Interviewer: The target is (4S)-4-hydroxy-5-phosphonooxypentane-2,3-dione isomerase from Pseudomonadota.

Target sequence: MFAVVVTFEIEQERMEEFLPAMQANARQSLAQEPGCHQFDVCTDPSRPAEVFLYELYSDAAAFAEHLDSAHFKTFDRVVAPMIRAKTVSTYSKVVQ

Starting antibody Fv: VH: QVQLQQSGPRLVRPSQTLSLTCAISGDSISNSDAFWSWIRQSPSRGLEWLGRTRATSGSPNDYAVSVKSRITVNPDTSRNQFTLQLNSVTPEDTALYYCARLFLDYDEGYALFDYWGQGTLVTVSS VL: QSALTQPASVSGSPGQSITISCTGTSSDIGYYDDVSWYQQHPDKAPKVLLYEVKKRPSGVSSRFSGSKSGNTASLTISGLQAEDQADYHCSSYARGGYYVFGGGTKLTVL

Folding the sequences together gives this model.
């Protein structure tokens, strides 16, 4: 398994637009990518501008396929202006 | 066929507001596969993206940092058109202004400016 | 100043090949593979030639090809024809969600 951890800081006035787009991207990734096994979109009321993602893929090549997908590329073009900050960490070893 | 028809004044005085309109035929401003954009062209800076709108209720527009404090792009769904307002203009805002459609292809995951208006040369001068 | 740097002019003879470069920062052109090229004849609006670095829309000649390596994209026109005499603009979708353009290149066919 290959884990991808993403933390976003989103422009507060854009959050109502960002979250549905991210949730649709998550559902499309799970439905259309055989190598995407988990895609959690997490928020917390105490941090209203933060979005946290936990993603699991078969391997790094499966994550590369996700990044090259039509649904991700379209999502990314729409939401890029809404993002104040983005941190991505990847983990090639996962124990479940 | 999609056509973009521009209108508006060609001469604006410094410190005033530049205002242009782009009328859409052959497509809807509410097309979820499109952003509606303003781009200008000058000899010194070439083509310069100014901003885009998606006629989605309640959503802010995206603007270039260089003009963000002075620009407004307004969609008008009832007239199937959108406008550019650029406040506090200077002679450096003299340019050929274009509207353009940014088409998003959701099946192939690409975007491009596929239809452009005819251009409006706006001169900012006293 | 344009965010992307293009040569101001290039020239070639009919039948030759020419290449126009487009260079920027990693944030402006190196982050996505989303470079487009536009042809502009005098007194006309730009018309898309290539998108996503090397893809051609329907109706664009295969004489137009594109590539990108690191922070530099290139448009190559093979088999130059008189009607290729025009201005050529590159564009990129930049990190942070905005579009940047080159300063433009005037192509003269001698």
């Amino acid at each position: 398994m290959f884990a991808v951890v993403v933390t976003f800081e989103i422009e507060q006035e854009r959050m109502e637009e960002f979250l549905p787009a991210m949730q649709a991207n998550a559902r499309q990734s799970l439905a259309q990518e055989p190598g995407c096994h988990q895609f959690d979109v997490c928020t917390d009321p105490s941090r209203p501008a933060e979005v946290f993602l936990y993603e699991l893929y078969s391997d790094a090549a499966a994550f590369a396929e996700h990044l090259d997908s039509a649904h991700f590329k379209t999502f990314d073009r729409v939401v890029a202006p809404m993002i104040r900050a983005k941190t991505v960490s990847t983990y090639s070893k996962v124990v479940q | 066929q999609v056509q973009l028809q521009q209108s508006g004044p060609r001469l604006v005085r410094p410190s005033q507001t530049l205002s242009l309109t782009c009328a859409i035929s052959g497509d809807s401003i509410s097309n979820s596969d499109a952003f509606w954009s303003w781009i200008r062209q000058s000899p010194s800076r070439g083509l310069e993206w100014l901003g885009r709108t998606r006629a989605t209720s309640g959503s802010p527009n995206d603007y270039a940092v260089s003009v963000k404090s002075r620009i407004t792009v307004n969609p008008d769904t009832s007239r199937n058109q959108f406008t550019l307002q650029l406040n506090s203009v200077t002679p450096e805002d003299t340019a050929l202004y274009y509207c353009a459609r940014l088409f998003l292809d959701y099946d192939e995951g690409y975007a491009l400016f596929d239809y452009w208006g005819q251009g409006t040369l706006v001169t900012v001068s006293s | 100043q344009s965010a992307l740097t293009q040569p101001a002019s290039v020239s070639g003879s009919p039948g030759q090949s020419i290449t126009i470069s487009c260079t920027g920062t990693s944030s402006d052109i190196g982050y996505y593979d989303d470079v487009s090229w536009y042809q502009q004849h005098p007194d006309k609006a730009p018309k898309v030639l290539l998108y996503e670095v090397k893809k051609r829309p329907s109706g664009v000649s295969s004489r137009f090809s594109g590539s990108k390596s690191g922070n530099t994209a290139s448009l190559t026109i093979s088999g130059l024809q008189a009607e290729d005499q025009a201005d050529y603009h590159c564009s990129s979708y930049a990190r942070g969600g905005y579009y940047v353009f080159g300063g433009g290149t005037k192509l003269t066919v001698l």

Designer: All the structures and outcomes we discuss are computed predictions, with no experimental check.

Interviewer: Numbering each chain sequentially, with H: for heavy, L: for light and no prefix for the target, what does H:G109F in CDR-H3 do?

Designer: Predicted affinity falls sharply. The backbone of H:Gly109 hydrogen-bonds to the target's Arg77, and with phenylalanine there, the antibody has no reliable placement. Glycine probably allows a close approach or a loop shape that a bulky ring cannot.

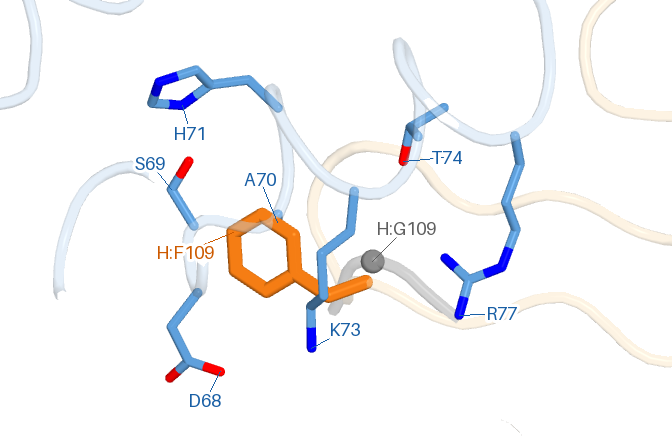
H:G109F overlaid on the starting pose near Ala70, Thr74 and Arg77, with the old residue gray, the new one orange and target residues blue. These views use one predicted model apiece and draw its polar contacts as dashes; the discussion ignores those that don't recur across predictions.

Interviewer: How about H:N31S/H:W36D/H:Y106W, spanning CDR-H1 and CDR-H3?

Designer: Computed binding is essentially unchanged, so the starting design remains the current lead. Neither CDR-H1 position holds a steady target contact before or after. H:Tyr106 rests against Thr74, and the larger H:Trp106 reaches Val78 as well, without a net gain in this combination.

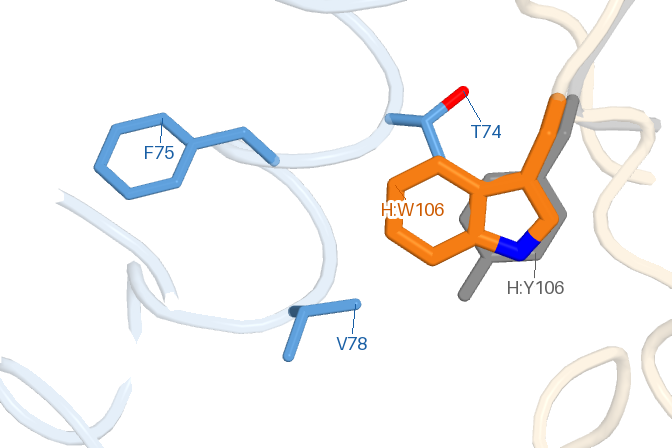
H:Y106W beside Thr74, Phe75 and Val78.

Interviewer: What happens with H:I29D in CDR-H1?

Designer: It is computed to be strongly unfavorable. H:Ile29 has no lasting contact with the target, yet the mutant's binding mode becomes uncertain, so contacts don't explain this. A charge in place of a hydrophobic side chain may disturb the loop's own packing.

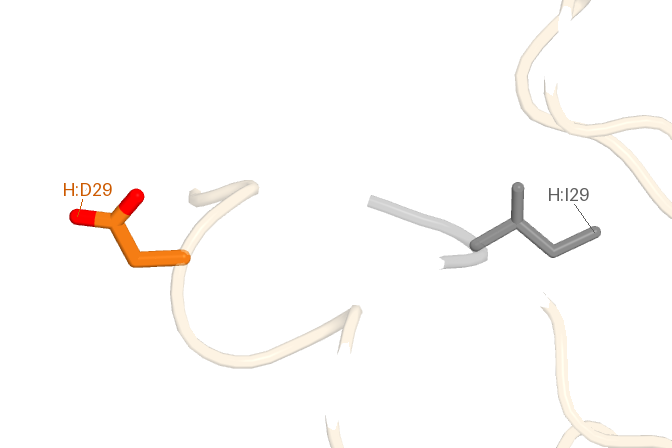
H:I29D overlaid on the starting pose, with no target residue near enough to show.

Interviewer: And H:R52Q in CDR-H2?

Designer: Computed binding goes down steeply. H:Arg52 donates a hydrogen bond to the backbone of Arg77, while the glutamine mutant yields no dependable complex. Glutamine can also donate hydrogen bonds, but it is shorter and neutral, so reach or charge may matter here.

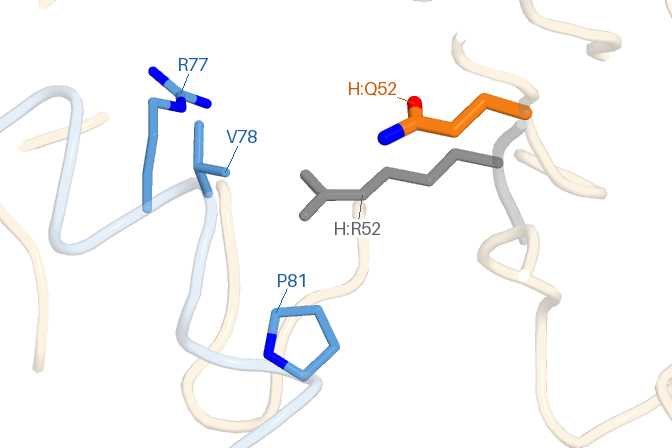
H:R52Q with Arg77, Val78 and Pro81.

Interviewer: What comes of H:D105T/H:E108T/L:G97E, in CDR-H3 and CDR-L3?

Designer: That mutant underperforms badly in silico. The original residues only graze the target: H:Asp105 at Thr74, H:Glu108 at Ala70, and L:Gly97 at Ala80 and Pro81. Afterward, no clear docking emerges. Glutamate might fit poorly beside that nonpolar pair, but the swaps cannot be judged separately.

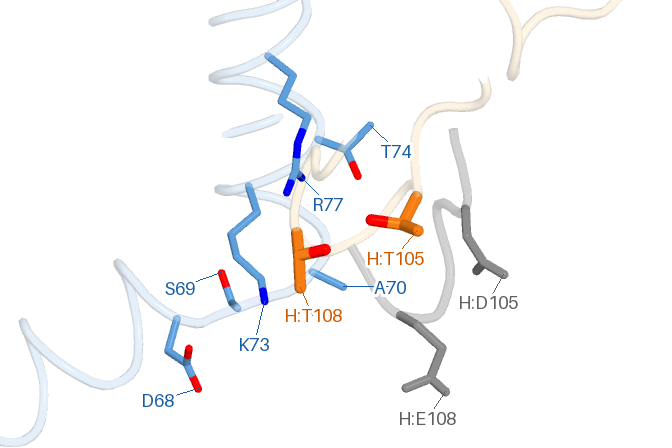
H:E108T and H:D105T overlaid on the starting pose near Ala70, Lys73 and Thr74.

Interviewer: In the same loops, what about H:Y110F/H:A111D/L:G96N?

Designer: Predicted affinity falls a long way. H:Ala111 lies against Arg77, H:Tyr110 brushes it, and L:Gly96 skims Ala80 and Pro81. The mutant cannot be placed with confidence. Aspartate near arginine sounds attractive, but burying it without good pairing geometry is costly. That is one possible cause, and either other swap could contribute.

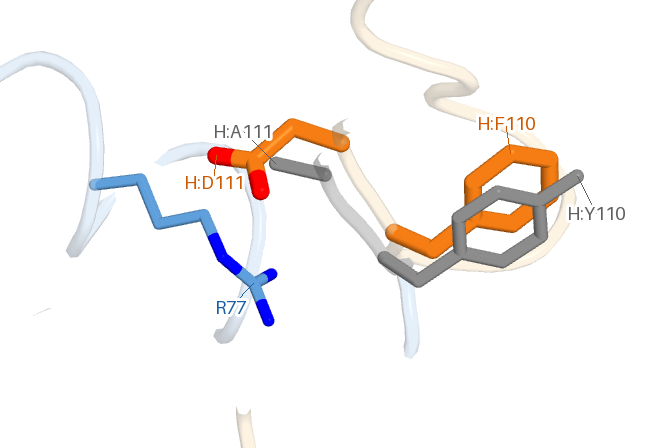
H:A111D and H:Y110F around Arg77.

Interviewer: How does L:D34Q in CDR-L1 fare?

Designer: It is computed to be highly unfavorable. L:Asp34 forms a salt bridge with Arg77, and with neutral glutamine no convincing arrangement is found. Since this swap comes alone, it suggests that Arg77 needs a well-placed negative charge here.

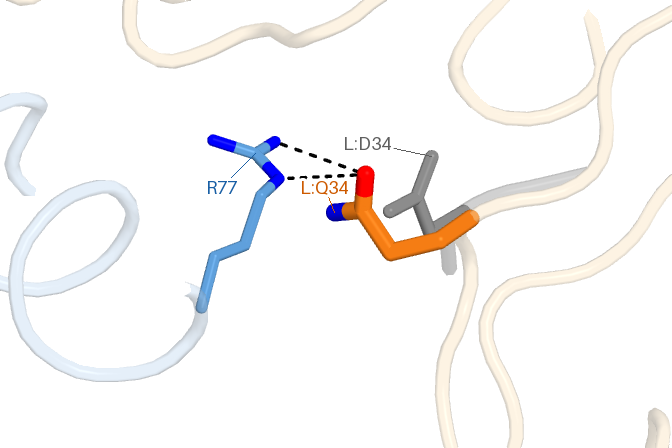
L:D34Q next to Arg77.

Interviewer: And L:Y32R, nearby in that loop?

Designer: Predicted affinity rises, and this becomes the current lead. L:Tyr32 leans on Asp76 and hydrogen-bonds to it. L:Arg32 makes a salt bridge there instead, rests against Lys73 and hydrogen-bonds to its backbone, despite sitting near the similarly charged Arg77.

The surroundings shift too. L:Tyr93 moves its hydrogen bonding from the Arg77 backbone to Asp76, and H:Arg54 meets Val78. L:Glu52 loses its salt bridge to Arg77, while L:Lys55 is no longer close to the positive Lys73. The gain may come from this wider rearrangement as much as from the new charge pair.

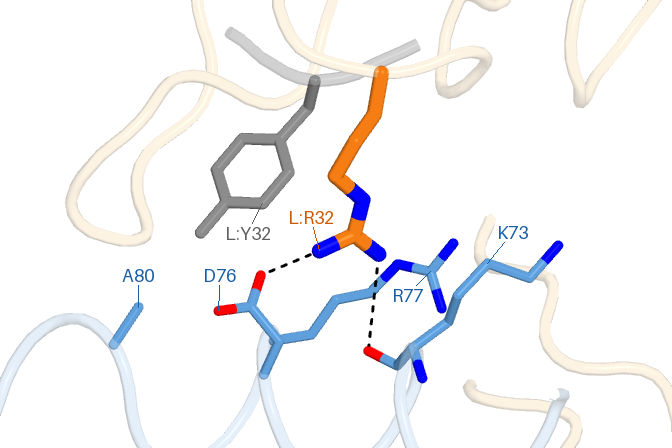
L:Y32R among Lys73, Asp76, Arg77 and Ala80.

Interviewer: On that background, what does L:Y93E in CDR-L3 do?

Designer: Computed binding goes down. L:Glu93 still lies along Arg77 and adds a salt bridge to it, but gives up tyrosine's hydrogen bonds to the side chain and backbone of Asp76. L:Arg32 also loses its packing against Lys73. The added charge pair apparently cannot replace what the ring and hydroxyl provide.

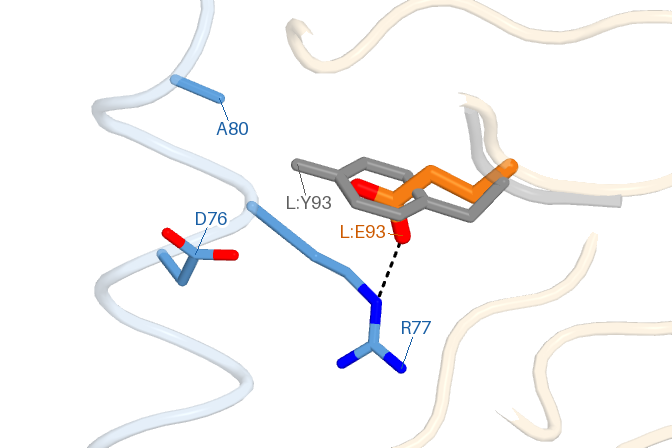
L:Y93E with Asp76, Arg77 and Ala80.

Interviewer: What about H:D105T/L:Y93F/L:G97V?

Designer: It underperforms the current lead by a wide margin in silico, leaving no trustworthy bound structure. Phenylalanine lacks the hydroxyl that L:Tyr93 offers Asp76, valine adds bulk where L:Gly97 skirts Ala80 and Pro81, and threonine removes a charge near Thr74. Any of these could be responsible.

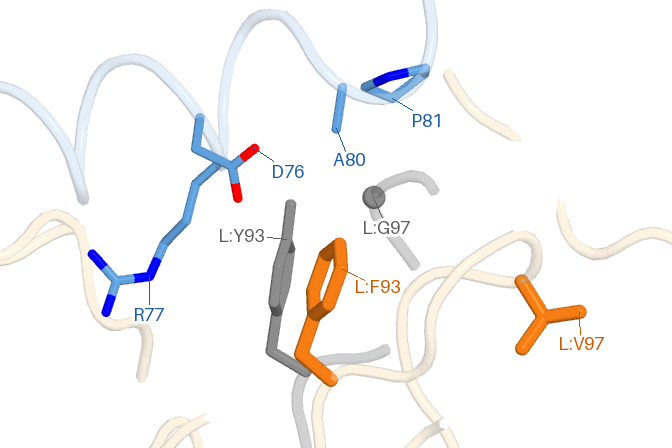
L:Y93F and L:G97V overlaid on the lead's pose near Asp76, Arg77, Ala80 and Pro81.

Interviewer: How does H:G109F behave with L:Arg32 present?

Designer: Predicted affinity again falls steeply. The glycine backbone still bonds to Arg77 in the current lead, and the mutant has no settled position on the target. The light-chain change seems to make no room for a ring.

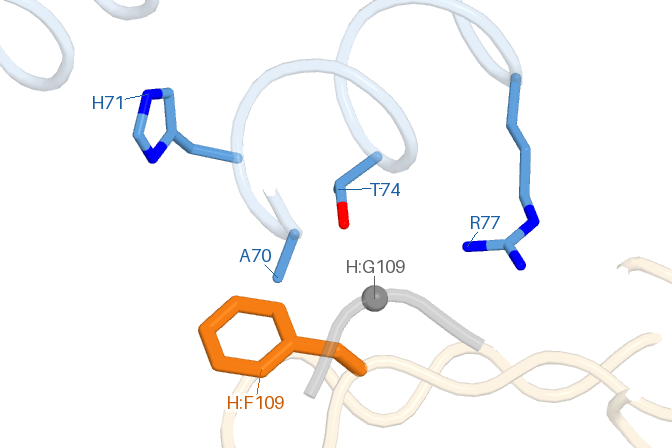
H:G109F near Ala70, His71, Thr74 and Arg77.

Interviewer: And L:G96I in CDR-L3?

Designer: The swap is computed to be very unfavorable. Isoleucine, like glycine, makes only glancing contact with Ala80 and Pro81, and L:Tyr98 even gains packing against Pro81. The contacts don't account for the loss. Perhaps the loop needs backbone angles that a branched side chain strains.

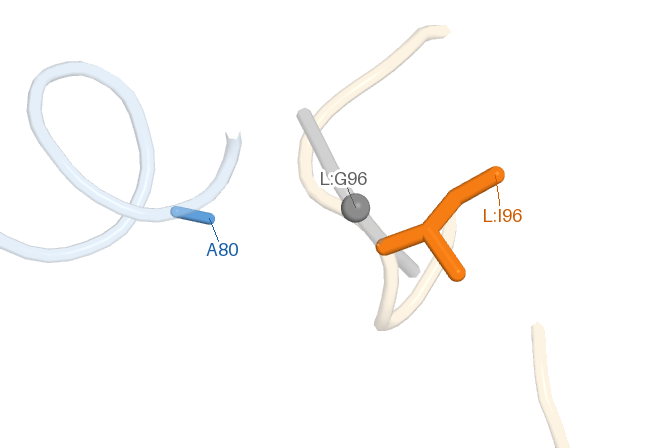
L:G96I beside Ala80.

Interviewer: What is the result for H:S59Y/H:D105S/H:Y106W, in CDR-H2 and CDR-H3?

Designer: It outperforms the current lead in silico, and all three swaps carry forward. Where H:Asp105 only grazes Thr74, H:Ser105 hydrogen-bonds to it through its own backbone. H:Trp106 keeps tyrosine's contact with Thr74 and extends to Phe75. Neither H:Ser59 nor H:Tyr59 has a steady contact in this comparison, and L:Arg32 stops resting on Lys73.

A small neutral residue beside a broad ring may seat the loop better on the helix. However, the earlier mutant containing H:Y106W is neutral overall, and no swap here is isolated, so the credit goes to the set.

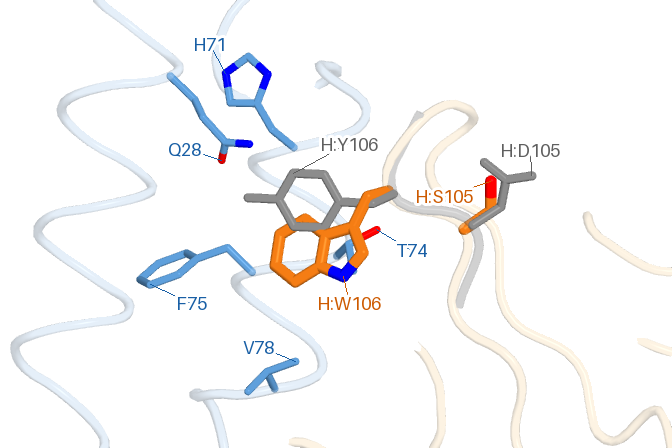
H:Y106W and H:D105S with His71, Thr74, Phe75 and Val78.

Interviewer: With CDR-H3 altered that way, what does H:G109F give?

Designer: Computed binding goes far down once more. The lead retains the backbone hydrogen bond from H:Gly109 to Arg77, whereas the mutant's placement is unresolved. The same result across these backgrounds points to a local need for space or flexibility.

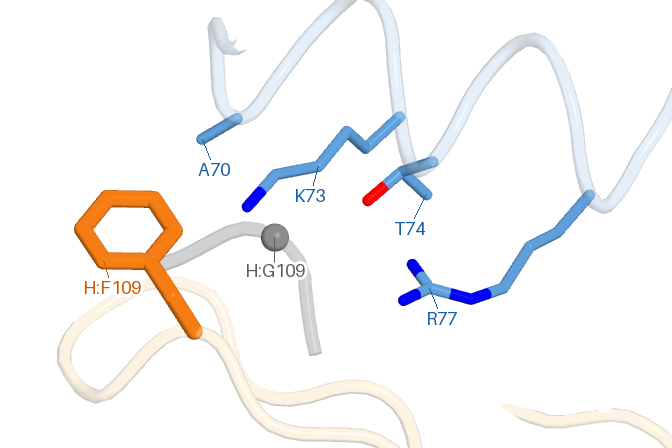
H:G109F overlaid on the lead's pose near Ala70, Lys73, Thr74 and Arg77.

Interviewer: What about L:R32Y, which restores the starting residue?

Designer: Predicted affinity holds about level, so the current lead keeps arginine. Tyrosine stays against Asp76 without the salt bridge. L:Glu52 regains its bridge to Arg77, and L:Tyr93 trades a hydrogen bond to Asp76 for one to the Arg77 backbone. Meanwhile, L:Lys55 nears Lys73 again and H:Leu104 loses its packing with Thr74. These changes appear to cancel, suggesting that arginine's earlier advantage depends on its background.

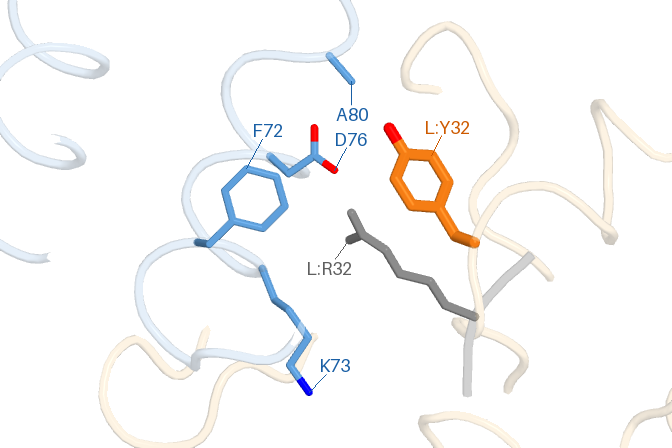
L:R32Y beside Phe72, Lys73, Asp76 and Ala80.

Interviewer: And L:R32F at the same position?

Designer: Computed binding goes up, making this the current lead. L:Phe32 gives up the salt bridge but lies against both Asp76 and Ala80. L:Tyr93 again exchanges a bond to Asp76 for the Arg77 backbone, while H:Arg52 loses its own bond to that backbone. A nonpolar ring may suit the surface beside Ala80, with no hydroxyl or charge to pull away from water.

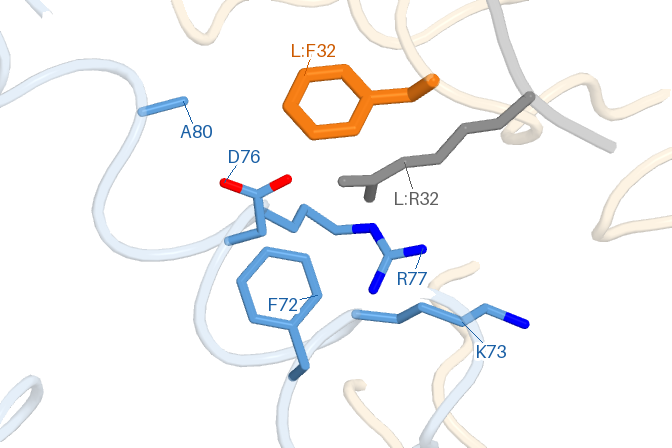
L:R32F with Lys73, Asp76, Arg77 and Ala80.

Interviewer: How does H:R52G/L:D34E/L:Y93I compare?

Designer: It is computed to be severely unfavorable, with no well-defined complex. All three positions border Arg77. H:Arg52 now touches it lightly, L:Asp34 pairs with its charge, and L:Tyr93 lies along it and bonds to its backbone. Glutamate keeps the charge but changes its reach, isoleucine lacks the ring and hydroxyl, and glycine removes a side chain. Together they probably disrupt this pocket, though their shares are unknown.

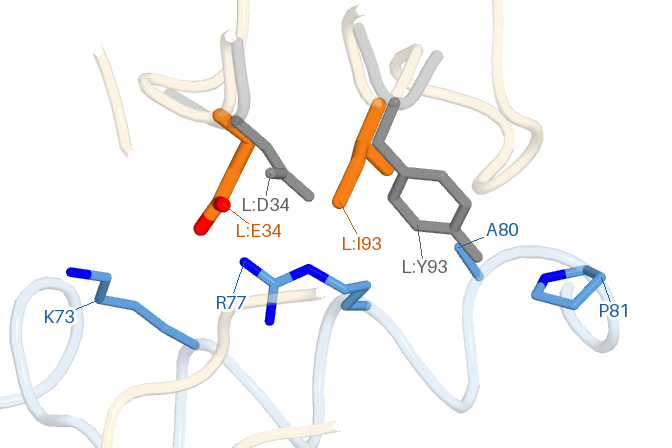
L:Y93I and L:D34E overlaid on the lead's pose near Lys73, Arg77, Ala80 and Pro81.

Interviewer: What does L:Y93W do alone?

Designer: Predicted affinity falls heavily. Tryptophan keeps the packing against Arg77 and Ala80 and adds Pro81, but loses tyrosine's hydrogen bond to the Arg77 backbone. Together with the glutamate result, this suggests that the site favors a ring of tyrosine's size with a hydroxyl at its tip.

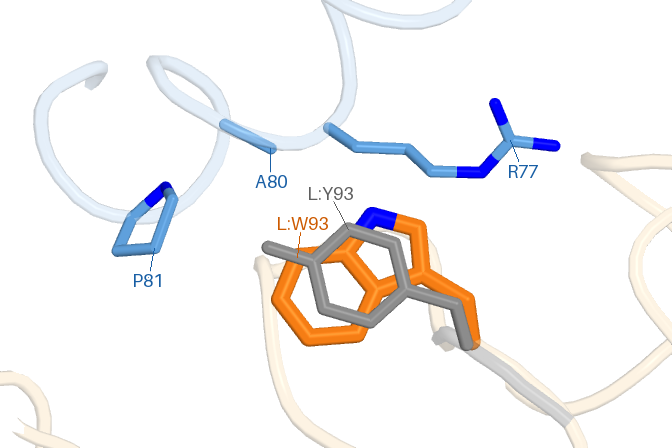
L:Y93W against Arg77, Ala80 and Pro81.

Interviewer: Which design comes out best overall?

Designer: The one carrying H:S59Y/H:D105S/H:Y106W/L:Y32F. It far outperforms the start in silico, and its interface is predicted with confidence.

Final sequence: VH: QVQLQQSGPRLVRPSQTLSLTCAISGDSISNSDAFWSWIRQSPSRGLEWLGRTRATSGYPNDYAVSVKSRITVNPDTSRNQFTLQLNSVTPEDTALYYCARLFLSWDEGYALFDYWGQGTLVTVSS VL: QSALTQPASVSGSPGQSITISCTGTSSDIGYFDDVSWYQQHPDKAPKVLLYEVKKRPSGVSSRFSGSKSGNTASLTISGLQAEDQADYHCSSYARGGYYVFGGGTKLTVL

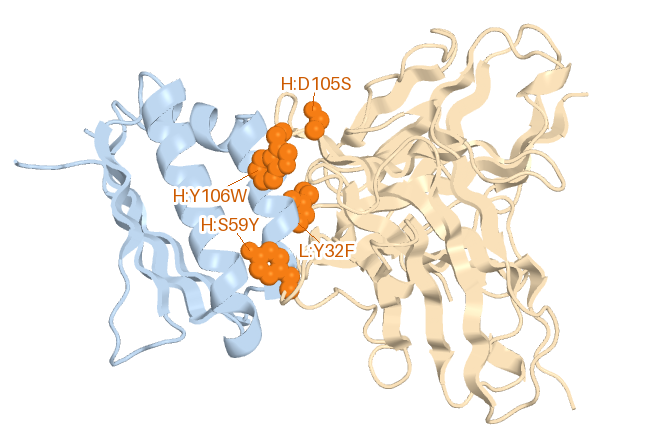
The whole final complex, with the target pale blue, the binder pale orange and side chains that differ from the start as orange spheres.

Interviewer: So what does this target want from a binder?

Designer: The predictions favor a close fit around Arg77, on the helical stretch from Ala70 to Met82. That means an acid at L:Asp34, a ring and hydroxyl at L:Tyr93, and glycine at H:109, with the small H:Ala111 alongside. They also favor aromatic packing on the flanks: L:Phe32 against Asp76 and Ala80, and H:Trp106 against Thr74 and Phe75. The tryptophan is supported only as part of a set with H:Ser105 and H:Tyr59, which in the final model lies against Glu17.

Complementary charges line the edges, pairing H:Arg54 with Glu17, H:Asp62 with Arg14 and L:Glu52 with Lys73, although no swap tests them.

The predictions argue against bulk at H:Gly109 or L:Gly96, a neutral replacement for L:Asp34, glutamine for H:Arg52, and aspartate for H:Ile29, even though it lies away from the target. They also favor keeping the hydrogen bonding of L:Tyr93 over gaining a salt bridge or a larger contact surface there.